The target is a glutathione S-transferase N-terminal domain-containing protein from Gammaproteobacteria: MILKFLRNAIGMLVAFISFLTLPKKKQRSIEEQQVVNAEAEKLKLYQFYGCPFCIKTRRIIYKLDLPIEYRGAQEGSEYRIELQNEGGMVQVPCLRIEKEDGVEWLYESSAIIDYLETKFA

The starting binder is a nanobody: QVQLQESGGGLVQSGGSLRLSCAASRNIFSILPAGWYRQAPGNQRELVASIYRDGSTDYVDSVKGRFTISRDIAENTVYLQMNSLNPEDTAVYYCKGNLYENHIVRAYWGKGTQVTVSS

The site spans the target's helical Gln84–Gly87 and Ala111, strand residues Val103–Leu106, and loop residues Gly88, Met89, Tyr107 and Glu108. Numbering is sequential along each chain, not an antibody scheme. All structures and binding outcomes here come from computation, and none has been measured.

The binder's CDR3 lies along the target strand, with backbone hydrogen bonds from His103 to target Tyr107 and from Val105 to target Trp105. Binder Lys96 and Arg106 pair with acidic side chains, while Leu32 and Pro33 of CDR1 cover target Gly88.

The first variant, p.Pro33Lys + p.His103Asn + p.Ile104Pro + p.Val105Ile, is predicted to be severely damaging. It has no reliable placement, so only the old contacts can guide us. Binder Ile104 packs against target Glu104 and Leu106, between the backbone-bonded residues, and a proline there could distort the pairing.

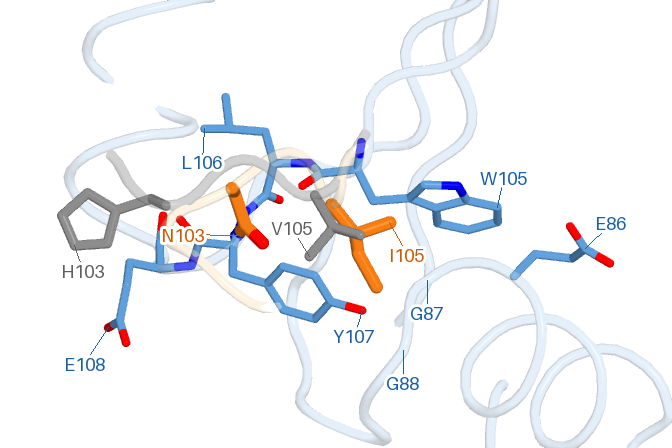
The p.Val105Ile and p.His103Asn substitutions near target Trp105 and Tyr107, with old side chains gray, new ones orange and target residues blue. Only one of the repeated predictions is pictured each time, with dashes for its possible hydrogen bonds; the discussion ignores those that don't recur across predictions.

With p.Asn98Val + p.Tyr100Arg, predicted binding is much weaker, and the docking is uncertain. In the starting CDR3, Asn98 only grazes target Glu86, while Tyr100 rests on target Met89. A charged arginine may be a poor partner for that nonpolar side chain.

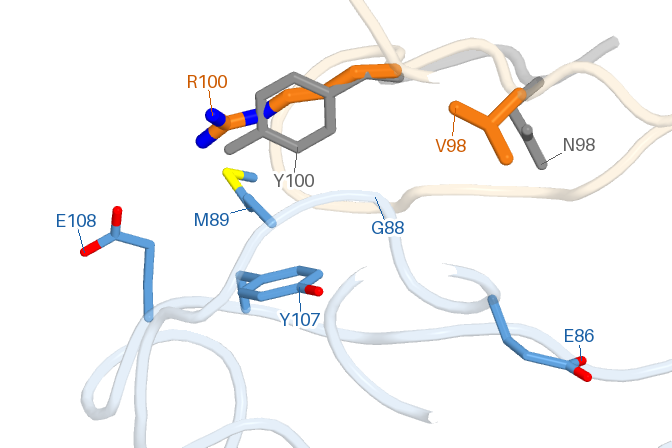
The p.Tyr100Arg and p.Asn98Val substitutions near target Glu86 and Met89.

The combination p.Leu32Phe + p.Asp58Ala + p.Asn98Leu + p.His103Arg is predicted to be advantageous and becomes the best design so far. Binder Phe32 still covers target Gly88, whose exposed backbone could suit a flat ring, and Leu98 brushes target Asn85 through Gly88. Arg103 keeps the backbone bond to target Tyr107 and the packing on Glu108 but loses Ala111. Position 58 in CDR2 makes no steady contact, and no single substitution can take the credit.

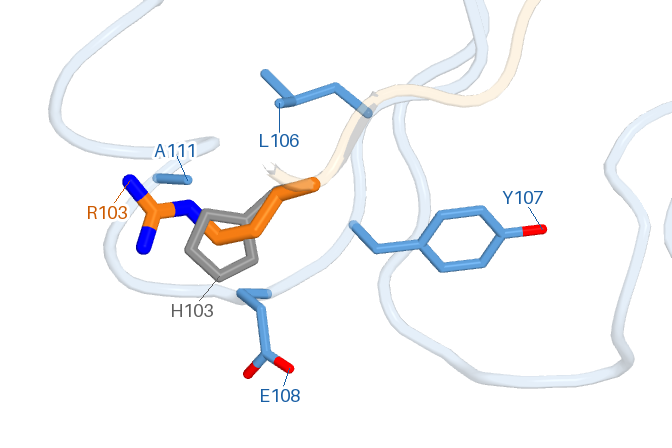
The p.His103Arg substitution beside target Tyr107, Glu108 and Ala111.

Next, p.Phe32Leu + p.Ser56Asn + p.Leu98Glu + p.Asn102Asp is predicted to bind far more weakly, without a dependable pose. Binder positions 56 and 102 had no steady contacts to lose. Leucine at 32 already served in the starting design, so I would suspect Glu98, whose charge could be repelled by target Glu86.

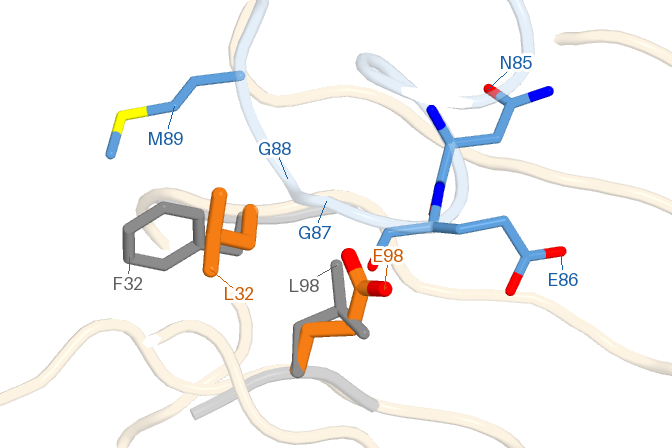
The p.Phe32Leu and p.Leu98Glu substitutions near target Glu86 and Gly88.

The pair p.Pro33Asp + p.Val105Ala is predicted to be very damaging and leaves the complex ill defined. Alanine removes much of the side chain that fits against target Gly87 and Tyr107, while aspartate puts a charge where proline meets target Gly88. Either could be costly.

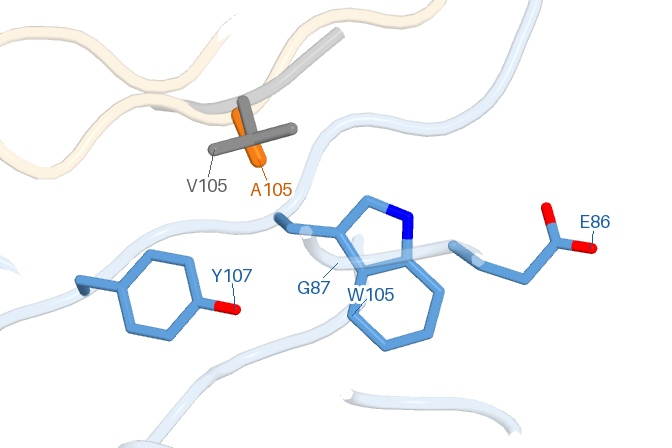
The p.Val105Ala substitution beside target Gly87, Trp105 and Tyr107.

For p.Phe32Gly + p.Lys96Leu, the prediction is much weaker binding, with no settled orientation. Glycine strips the ring off target Gly88, and leucine cannot replace the salt bridge between binder Lys96 and target Glu86.

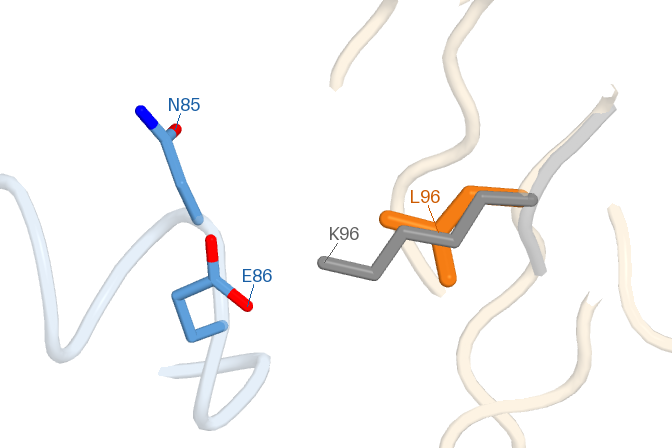
The p.Lys96Leu substitution near target Asn85 and Glu86.

The variant p.Arg103Ser + p.Arg106Tyr is predicted to be strongly damaging, and its position on the target is unclear. Binder Arg106 had formed salt bridges with target Asp101 and Glu104, and Arg103 had lain against target Glu108. Removing both positive charges plausibly hurts on so acidic a surface.

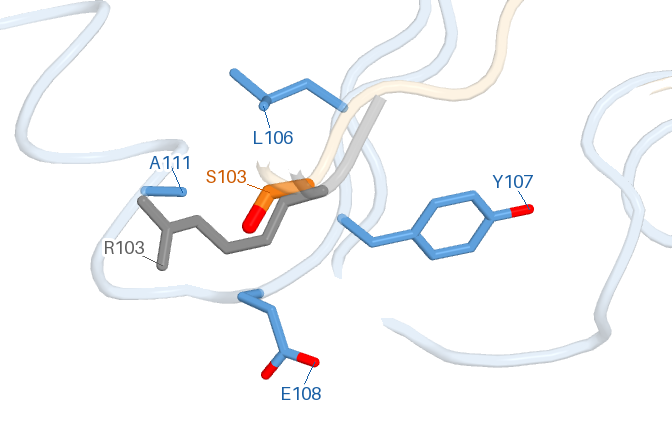
The p.Arg103Ser substitution near target Tyr107 and Glu108.

Within CDR3, p.Leu98Trp + p.Tyr100Asn + p.Ile104Val + p.Ala107Arg is predicted to weaken binding greatly. No trustworthy complex emerges. Bulky residues replace the light contacts of binder Leu98 and Ala107, and smaller ones replace those packing on target Met89 and Leu106, so both crowding and lost packing are possible.

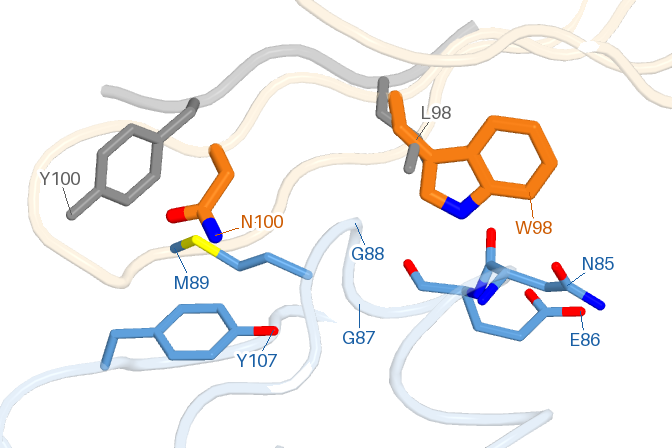
The p.Leu98Trp and p.Tyr100Asn substitutions along target Asn85–Met89.

With p.Ile31Asp + p.Arg53Lys, in CDR1 and CDR2, the nanobody is predicted to bind more tightly, and both substitutions are carried forward. Neither position touches the target steadily before or after, and binder Arg106 even loses its salt bridge to target Asp101. The contacts do not explain this gain.

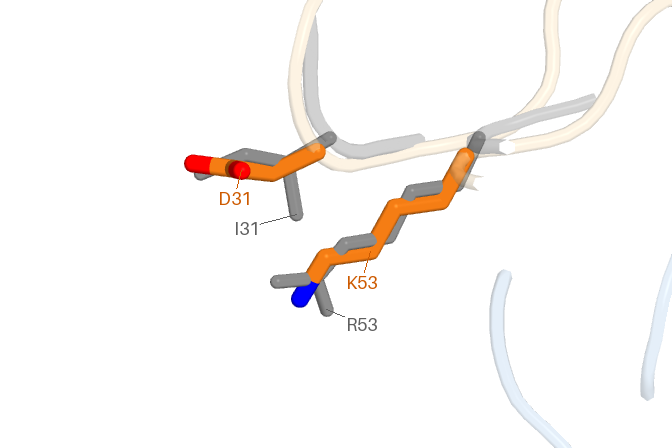
The p.Ile31Asp and p.Arg53Lys substitutions, with no target residue close enough to draw.

The variant p.Ile104Leu + p.Arg106Ala is predicted to bind much more weakly. Binder Leu104 still packs on target Glu104 and Leu106, but Ala106 merely skims target Val103 and Glu104, with the arginine's packing and salt bridge gone. That points to the loss of arginine, although the leucine may contribute.

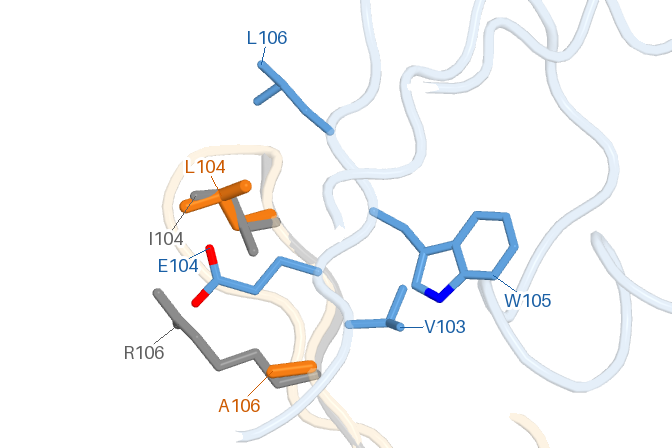
The p.Ile104Leu and p.Arg106Ala substitutions along target Val103–Leu106.

Changing both backbone-bonded residues, p.Arg103Val + p.Val105Ile, is predicted to be highly damaging and gives no convincing pose. Isoleucine may be too large for the space by target Gly87 and Tyr107, and valine offers no polar group to target Glu108.

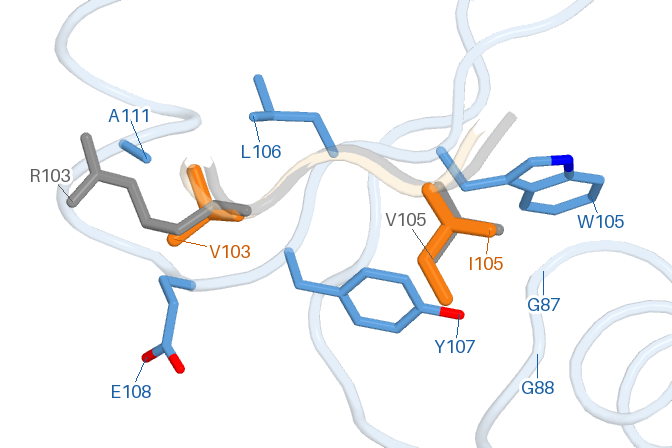
The p.Val105Ile and p.Arg103Val substitutions near target Gly87, Tyr107 and Glu108.

Predicted binding falls steeply with p.Tyr52Leu + p.Arg106Gly, which cannot be placed reliably. In the best design so far, Tyr52 of CDR2 packs on target Gln84 and hydrogen-bonds to Asn85. Leucine's side chain cannot make that bond, and glycine gives up the salt bridge to target Glu104.

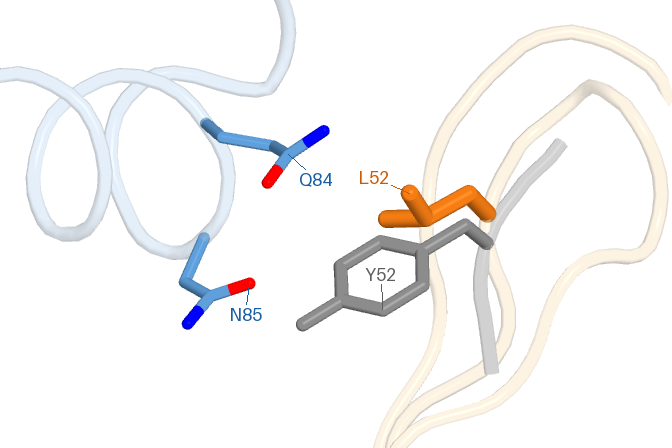
The p.Tyr52Leu substitution beside target Gln84 and Asn85.

The set p.Phe32Arg + p.Ser50Arg + p.Lys96Leu + p.Arg106Ser is predicted to be severely damaging, with the docking unresolved. It removes the binder's partners for target Glu86 and Glu104, and adds arginines over target Gly88 and at a CDR2 position with no steady contact. Where a positive charge sits seems to matter more than the total.

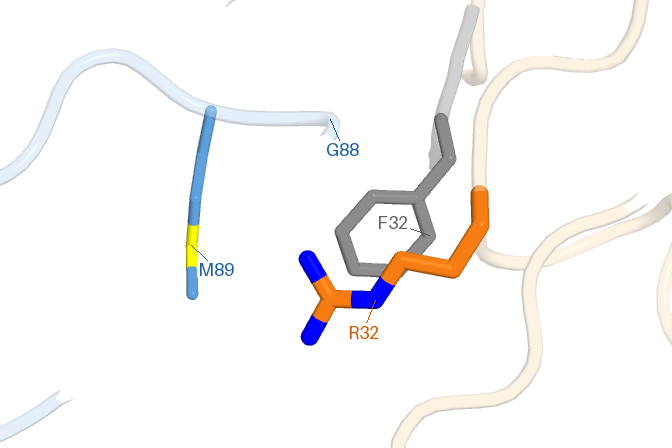
The p.Phe32Arg substitution near target Gly88 and Met89.

The pair p.Tyr100Met + p.Arg103Asn is predicted to be advantageous and joins the best design so far. Binder Met100 packs on target Tyr107 as well as Met89, perhaps because its flexible nonpolar chain can reach both. Asn103 preserves the backbone bond to Tyr107 and the packing on Glu108, so a positive charge is not essential there.

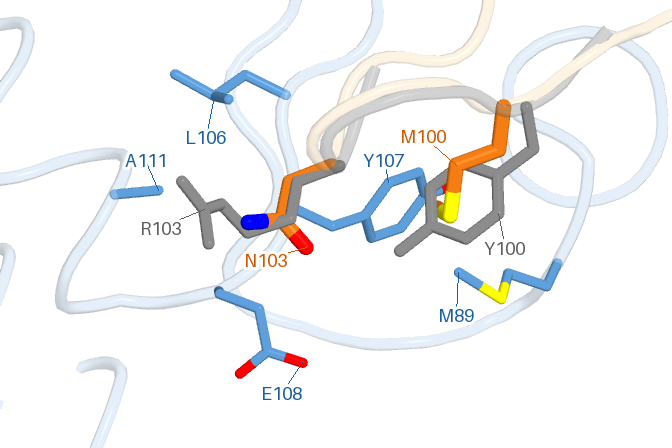
The p.Arg103Asn and p.Tyr100Met substitutions near target Met89, Tyr107 and Glu108.

Much weaker binding is predicted for p.Phe32Leu + p.Asn103Gln + p.Val105Leu + p.Arg106Asn, whose arrangement is uncertain. Leucine reshapes the side chain against target Gly87 and Tyr107, and a neutral asparagine cannot form the salt bridge to target Glu104. The changes at 32 and 103 may add to the cost.

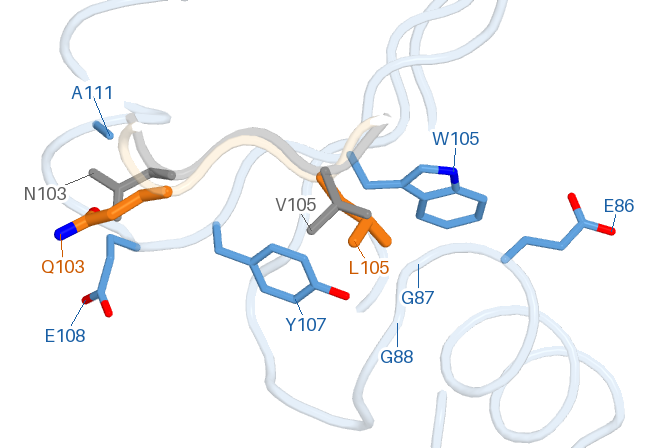
The p.Val105Leu and p.Asn103Gln substitutions near target Gly87, Tyr107 and Glu108.

The variant p.Leu98Asn + p.Arg106Asn is predicted to be very damaging and lacks a credible pose. Asparagine at 98 was compatible with the starting complex, so suspicion falls mainly on losing the pairing of binder Arg106 with target Glu104.

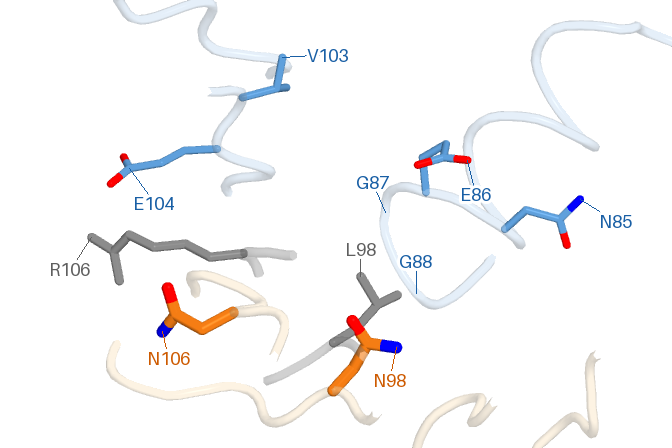
The p.Leu98Asn and p.Arg106Asn substitutions near target Glu86 and Glu104.

With p.Pro33Thr + p.Tyr52Lys, the nanobody is predicted to bind more weakly. Binder Thr33 gains a hydrogen bond to target Gln84 but gives up the packing on Gly88. Lys52 still touches Gln84 but loses both packing and hydrogen bonding with target Asn85. The new bond apparently does not repay those losses.

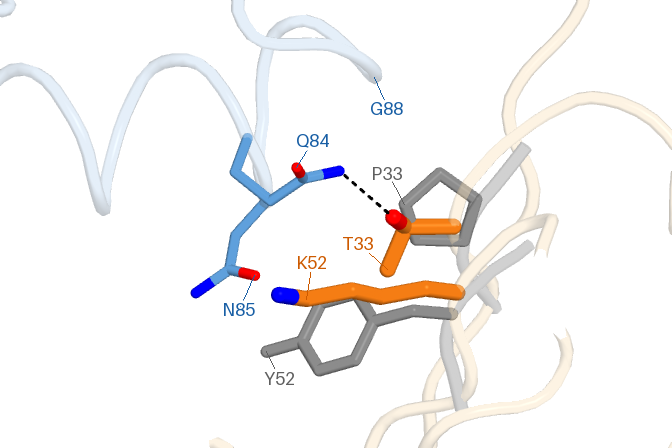
The p.Tyr52Lys and p.Pro33Thr substitutions near target Gln84, Asn85 and Gly88.

The best design overall carries p.Ile31Asp + p.Leu32Phe + p.Arg53Lys + p.Asp58Ala + p.Asn98Leu + p.Tyr100Met + p.His103Asn. It has a confidently modelled interface and is predicted to bind far more tightly than the starting nanobody.

Its sequence is: QVQLQESGGGLVQSGGSLRLSCAASRNIFSDFPAGWYRQAPGNQRELVASIYKDGSTAYVDSVKGRFTISRDIAENTVYLQMNSLNPEDTAVYYCKGLLMENNIVRAYWGKGTQVTVSS

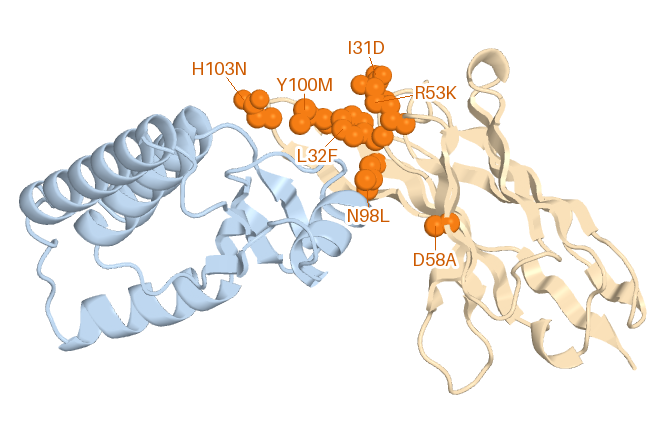
The final complex, with the target pale blue, the binder pale orange and side chains that differ from the start as orange spheres.

The predictions favor a CDR3 whose residues 103 and 105 make backbone bonds to target Tyr107 and Trp105. They favor nonpolar Ile104 against target Leu106, compact Val105 against Gly87 and Tyr107, and positive Arg106 against Glu104. Binder position 103 accommodates histidine, arginine or asparagine, and methionine at 100 suits target Met89 and Tyr107. Around this core, the preferred binder has rings at Phe32 and Pro33 over target Gly88, and an aromatic hydrogen-bonding Tyr52 at target Gln84 and Asn85.

Substitutions always came in groups, so individual preferences remain inferences. Still, every variant replacing binder Pro33, Val105 or Arg106 fares worse in the predictions. They also argue against an acidic residue at 98, near target Glu86, and against replacing Lys96, although its salt bridge is not among the final design's main contacts.